# Shaping a minibinder's interface with a DUF86 protein

The starting design is a 75-residue minibinder that lays its second and third helices against a DUF86 domain-containing protein from Streptosporangiaceae.

Target sequence: MQREGLYLVDIVEAARKIASYLEGVSPEVWAADSMRRDAVIWQLSIIGEAVGGISEETRDVTPQIPWKLIRGLRNNVVHRYFSVDWKIVHTAATVNVPELERQVRDLLQRAHPDLFKRLEQQESRESIDSSDVGPTDSSPDTDLH

Starting binder sequence: QTALERFIELNFPLAARASPGFSEEKVKQQLQVLFIMAVAADEDDDDDDDDDDDEDDLVARLSEEVQSYLRSLLQ

Predicted complex (target, then binder):
Amino acid sequence: MQREGLYLVDIVEAARKIASYLEGVSPEVWAADSMRRDAVIWQLSIIGEAVGGISEETRDVTPQIPWKLIRGLRNNVVHRYFSVDWKIVHTAATVNVPELERQVRDLLQRAHPDLFKRLEQQESRESIDSSDVGPTDSSPDTDLH
Amino acid sequence: QTALERFIELNFPLAARASPGFSEEKVKQQLQVLFIMAVAADEDDDDDDDDDDDEDDLVARLSEEVQSYLRSLLQ
């Protein structure tokens, strides 16, 4: 299986986690929450590694995906951790990262349709599991008698 | 005038076109983000120290990368 497709999946999954971590989180709350910042930074590190594995051929045919700029975002956070402007990072993580996710998802669908289908199936199972009201009668409000 | 201020001034018209519906303040905020990303990406490119002759060369180089991206959004 081509390694690049797995890197694209890694990008999408990390971007979804960042979106989840920042849902409803204002820049002010974000700036005060070091655990959330560290969690987002870890996902940005994953994205940066995955972007580094994307071939020049792929980069050449995807000008709407800012591969180099996204690596720059990761570099800024990782190499300058103690001087980072966290409001800038919040803006990038809530604007540029979701756009990256959309574009990479489209690329994955076109170039690696089997991996895209598998990712969609996994995402559907995760959504059902987290909001599971249970056709399986595993409800906690019924005694297990 | 700082390099960031010159970068924003130079790239504002294109960024505003690429971001329909954004207020002027939001467009400038996005350009600040893009500037920071571009600086950090540029420092990684050649593994040399950042020793550009002056800020005009830096702003032009960073603008080239960001403008390429912004134009692609208009497609």

Along binder helix 2, Gln32, Val33, Ile36 and Met37 cover a largely nonpolar surface that includes target Leu69, Leu73, Ile88 and Ala92. Further along, binder Glu43, Asp44 and Asp45 form salt bridges with target Arg80, Arg71 and Lys68, respectively. Helix 3 lies against the target stretch from Pro63 to Leu69.

All structures here are predictions, and every change in binding is computed from them rather than measured. Each trial makes substitutions in the incumbent, the best binder so far.

## Helix 3 against target Pro66 and Leu69

Trial 1 makes Tyr69→Arg, replacing a binder ring that rests on target Pro66 and Leu69. The variant scores far below the incumbent. It cannot be placed reliably on the target, perhaps because a flexible, charged side chain covers this nonpolar patch poorly.

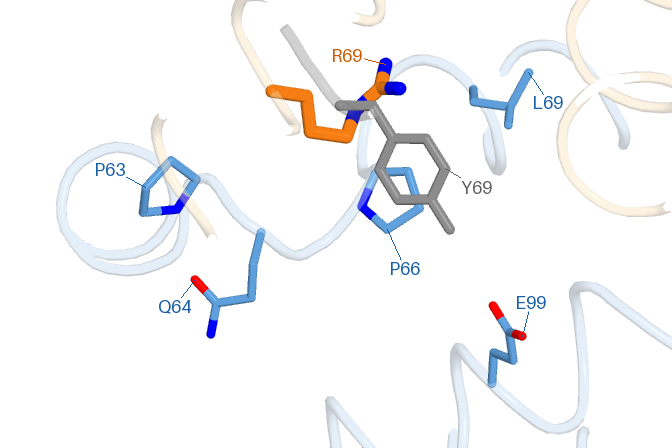
Binder Tyr69→Arg, with the old side chain in gray, the new one in orange, and target residues including Pro66, Leu69 and Glu99 in blue. These views use one predicted model apiece and draw its polar contacts as dashes; the text follows the consensus of the predictions, so the two can differ.

Trial 2 replaces the same ring through Tyr69→Lys. Predicted binding is much worse. Again no dependable arrangement emerges, suggesting that lysine's hydrocarbon stem is no replacement for a flat ring.

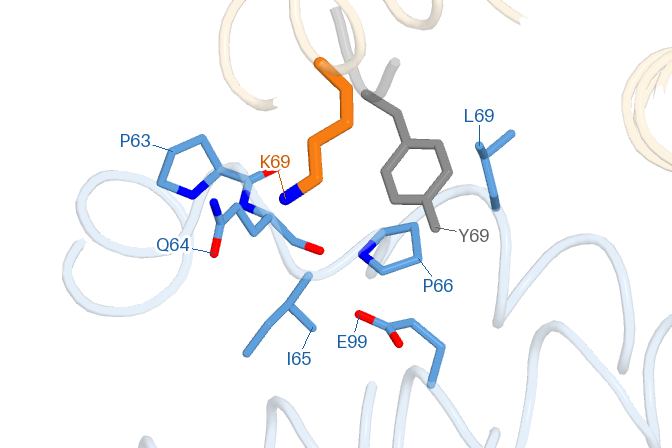
Binder Tyr69→Lys, laid onto the earlier design's pose, near target Pro66, Leu69 and Glu99.

## The middle of helix 2

Trial 3 combines Ile36→Gln + Met37→Thr + Glu43→Asp. Binder Ile36 touches target Asn76 and Ile88, Met37 lies against target Leu69, Ile70 and Leu73, and Glu43 pairs with target Arg80. The combination ranks far lower, with no trustworthy placement. Making the central contacts polar and shortening the acid could both hurt, but their effects cannot be separated.

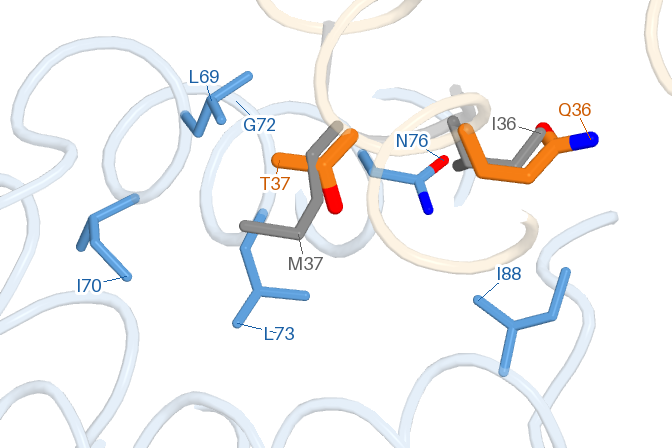
Binder Ile36→Gln + Met37→Thr with target Leu69, Ile70, Leu73, Asn76 and Ile88.

Trial 4, Met37→Val + Ala40→Gln, changes that methionine and an alanine that sits against target Gly72 and Asn76. The modelled interaction gets much weaker, and the binder's position becomes uncertain. Valine may fall short of the nonpolar patch, or glutamine may crowd the target helix.

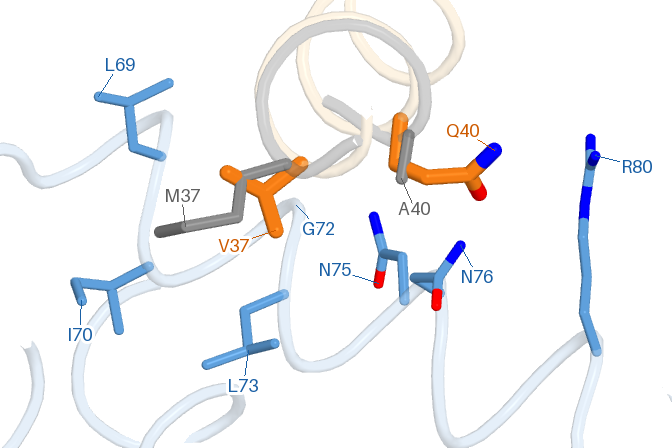
Binder Met37→Val + Ala40→Gln with target Leu69, Gly72, Leu73 and Asn76.

## The binder loop and the contacts around target Leu69

Trial 5 makes Ser19→Arg at a loop position with no lasting target contact. It scores above the starting design and becomes the incumbent. Binder Arg19 forms a salt bridge with target Glu99, so the gain probably comes from a long, positive side chain reaching an acid that serine cannot.

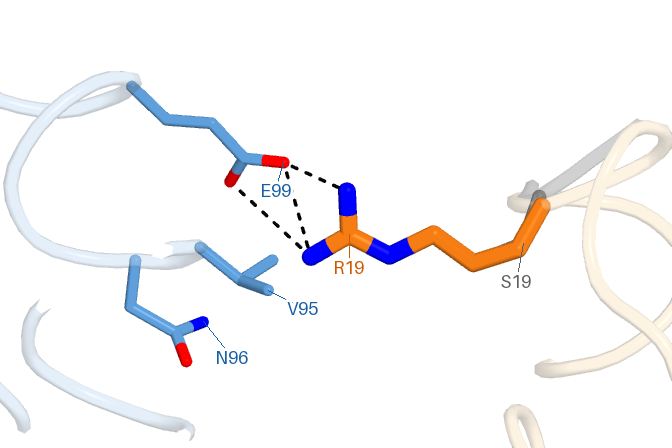
Binder Ser19→Arg with target Val95, Asn96 and Glu99.

Trial 6, Glu65→Asp, shortens a helix 3 residue that leans on target Lys68 and Leu69. This design is predicted to bind far worse. Asp65 keeps the charge but makes no consistent contact, suggesting that glutamate's extra reach matters with these particular neighbors.

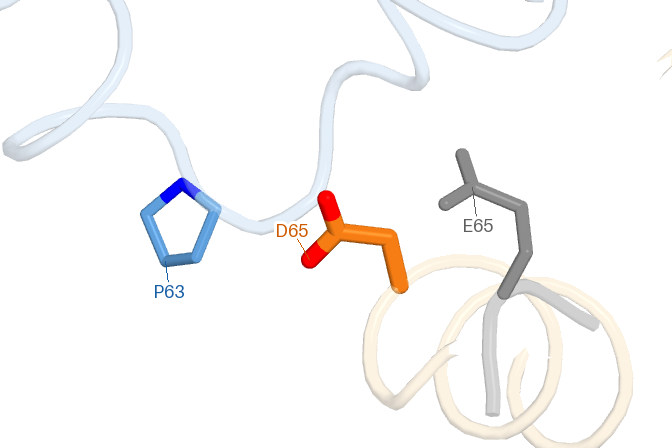
Binder Glu65→Asp near target Pro63, with the old binder laid onto the new pose.

Trial 7 pairs Arg19→Asn + Leu34→Ile. The arginine bridges to target Glu99, while the leucine only grazes target Leu69 and Asn96. The pair ranks lower. Binder Ile34 settles against target Leu69, but Asn19 makes no steady contact. Binder Ile36, Met37 and Glu65 each lose some packing, although Glu65 gains a salt bridge to target Lys68. Losing the loop's charge pair is a plausible cause, as is the disturbed packing.

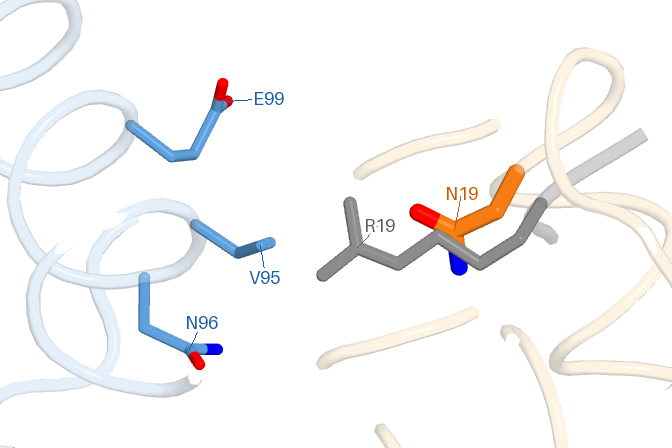
Binder Arg19→Asn with target Val95, Asn96 and Glu99.

Trial 8 makes Phe22→Ser, removing a loop ring that just brushes target Val95. The result scores far below the incumbent. Ser22 has no stable partner on the target, and binder Glu65 trades its contact with target Leu69 for a salt bridge to target Lys68. These small changes hardly explain the drop; the ring may instead support the binder's own fold.

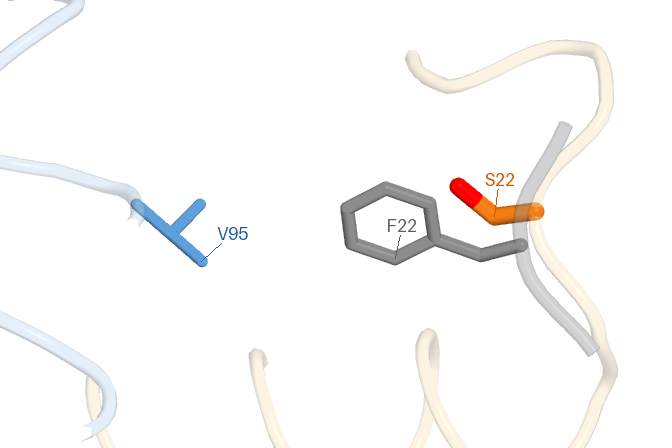
Binder Phe22→Ser beside target Val95.

Trial 9 tests Met37→Ile alone, at the position covering target Leu69, Ile70 and Leu73. The modelled interaction becomes far weaker, and no reliable complex is predicted. Hydrophobic character alone is apparently insufficient. Methionine's slender, flexible chain probably fits where residues that branch near the backbone, as isoleucine, valine and threonine do, cannot.

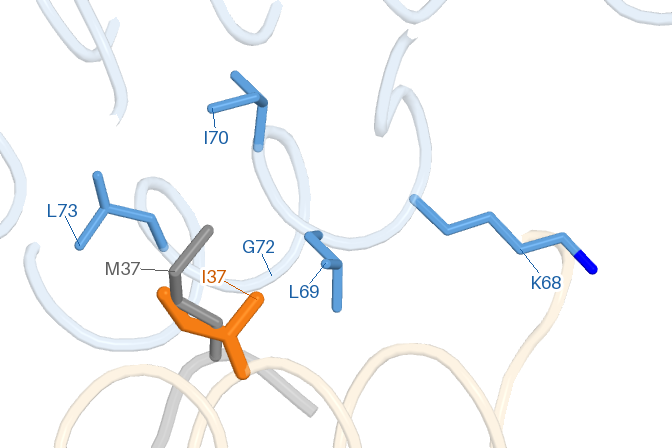
Binder Met37→Ile with target Leu69, Ile70 and Leu73.

## The far end of helix 2 and the face of helix 3

Trial 10 combines Ala40→Gly + Ser72→His. In the incumbent, the alanine touches target Gly72, Asn75 and Asn76, and the serine touches target Gln64. The variant ranks higher, and both substitutions are kept.

The backbones of binder Gly40 and Ile36 now hydrogen-bond to target Asn75 and Asn76, respectively, while binder His72 covers target Pro63 and Gln64. Binder Met37 exchanges contact with target Ile70 for target Asn96. Removing a methyl may let the helices approach more closely, and histidine offers more surface than serine, but neither effect is isolated.

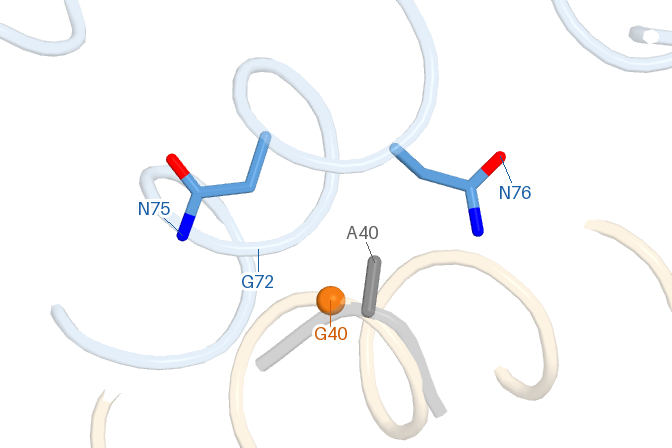
Binder Ala40→Gly with target Gly72, Asn75 and Asn76.

Trial 11, Val66→Tyr, enlarges a residue that rests on target Leu69. Predicted binding is far worse. Tyr66 finds no steady contact, and binder Glu65 and Tyr69 also lose that leucine. Binder Phe22 and Gln30 gain contact with target Val95 without making up the difference. The bulky ring probably displaces helix 3.

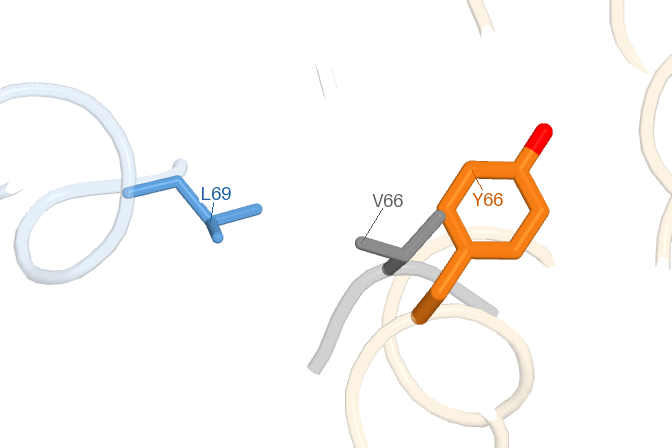
Binder Val66→Tyr beside target Leu69.

Trial 12 makes Asp42→Ala + Glu65→Asp + Tyr69→His. Binder Asp42 has no regular target partner, and Glu65 lies against target Lys68 and Leu69. Binder Tyr69 covers target Pro66 and Leu69 and, in this incumbent, hydrogen-bonds to target Asn96 and Glu99. The modelled interaction gets stronger, so all three substitutions carry forward.

His69 retains the ring packing without those hydrogen bonds, Ala42 still has no steady contact, and Asp65 both touches target Lys68 and forms a salt bridge with it. Glu65→Asp did very poorly alone in trial 6, so its effect seems to depend on the surrounding residues, or the other substitutions outweigh its cost.

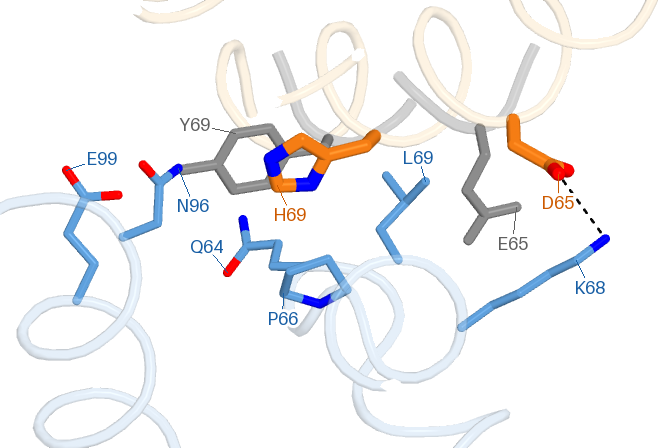
Binder Glu65→Asp + Tyr69→His with target Pro66, Lys68, Leu69, Asn96 and Glu99.

## Helix 2 from target Ile88 to the central patch

Trial 13 pairs Gln32→His + Ser68→Lys. The glutamine rests on target Ile88, and the serine has no persistent target contact. The design ranks far lower. His32 still touches Ile88 and binder Lys68 finds no partner, but the salt bridges from binder Arg19 and Asp65 disappear, while binder Leu73 gains contact with target Val95. The new lysine might compete with the target for nearby Asp65.

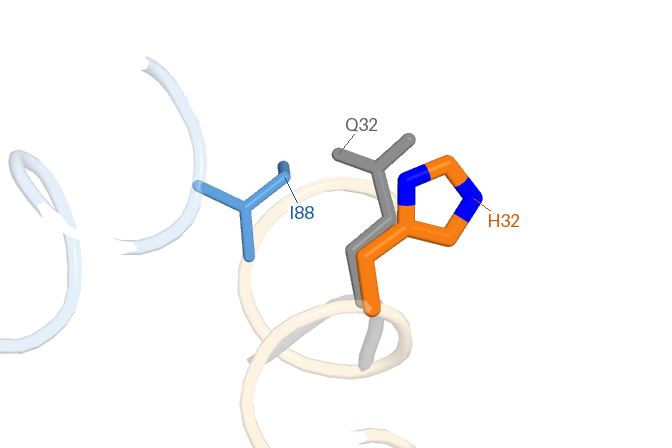
Binder Gln32→His beside target Ile88.

Trial 14 makes Gln29→Asp + Gln32→His + Asp48→Gly. Binder Gln29 skims target Thr91, Gln32 meets target Ile88, and the loop residue Asp48 has no settled contact. The variant scores about level with the incumbent, which stays.

Asp29 lightly touches target Ile88 and Thr91, His32 preserves the packing, Gly48 remains unengaged, and binder Asp65 adds contact with target Leu69. Since histidine is tolerated here, Ser68→Lys is the likelier cause of trial 13's drop, though it is not tested alone.

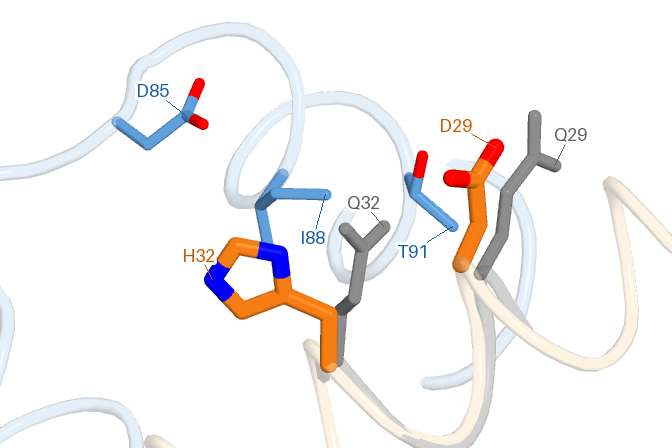
Binder Gln29→Asp + Gln32→His with target Asp85, Ile88 and Thr91.

Trial 15 combines Gln30→Ser + Met37→Phe + Val39→Asp. Binder Gln30 hydrogen-bonds to target Asn96, Met37 contacts target Leu69, Leu73 and Asn96, and Val39 grazes target Asn76 and Arg80. This variant is predicted to bind much worse and has no dependable placement. A rigid ring may not fit methionine's space, though the other substitutions could also be responsible.

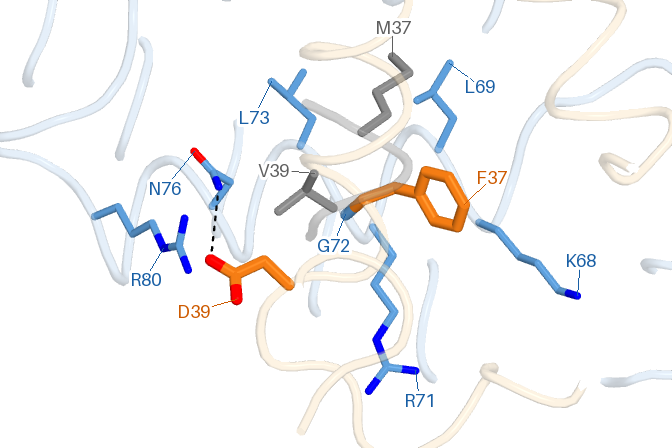
Binder Met37→Phe + Val39→Asp with target Leu69, Leu73, Asn76 and Arg80.

Trial 16, Val33→Asn, changes a residue nestled against target Thr91 and Ala92. It scores below the incumbent. Asn33 touches target Ile88 and Ala92 and hydrogen-bonds to target Asn96, but binder Gln30 loses its own bond to that residue. Binder Ile36 shifts from target Leu73 to Asn76, and binder Met37 and Asp65 gain some packing. The likely cost is burying a polar amide while merely exchanging one hydrogen bond for another.

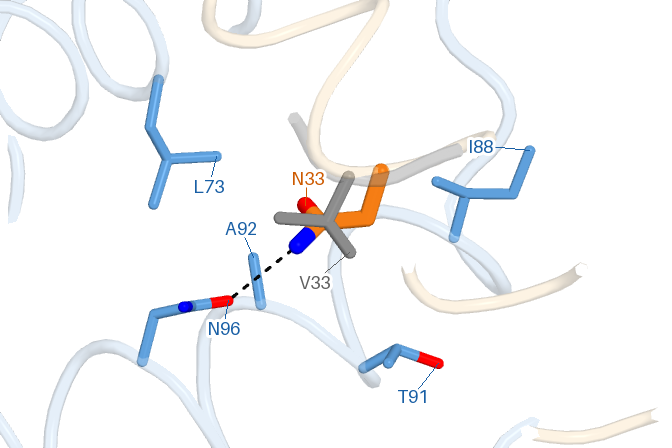
Binder Val33→Asn with target Ile88, Thr91, Ala92 and Asn96.

## The whole interface

The best design comes from trial 12 and ranks far higher than the start, with a confidently predicted interface. It carries Ser19→Arg + Ala40→Gly + Asp42→Ala + Glu65→Asp + Tyr69→His + Ser72→His.

Final binder sequence: QTALERFIELNFPLAARARPGFSEEKVKQQLQVLFIMAVGAAEDDDDDDDDDDDEDDLVARLSEDVQSHLRHLLQ

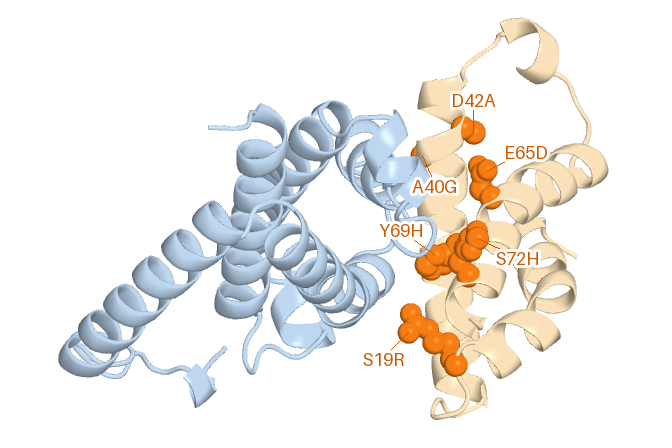
The final complex, with the target in pale blue, the binder in pale orange and the side chains that differ from the start as orange spheres.

Against this target, the predictions favor a nonpolar center, with binder Val33, Ile36 and especially the unbranched Met37 covering target Leu69, Leu73, Ile88 and Ala92. Binder position 40 appears best kept small, near target Asn75. Helix 3 seems to suit a compact Val66 and a ring at 69, either tyrosine or histidine, with His72 covering target Pro63 and Gln64.

Around that center, the predictions favor complementary charges: binder Arg19 for target Glu99, and acids at binder positions 43, 44, 45 and 65 for target Arg80, Arg71 and Lys68. The preferred length of the acid at 65 appears to depend on context. Within the binder, they disfavor replacing Met37, putting arginine or lysine at 69, adding a bulky ring at 66, making position 33 polar, or trading Phe22 for serine, however little that ring touches the target.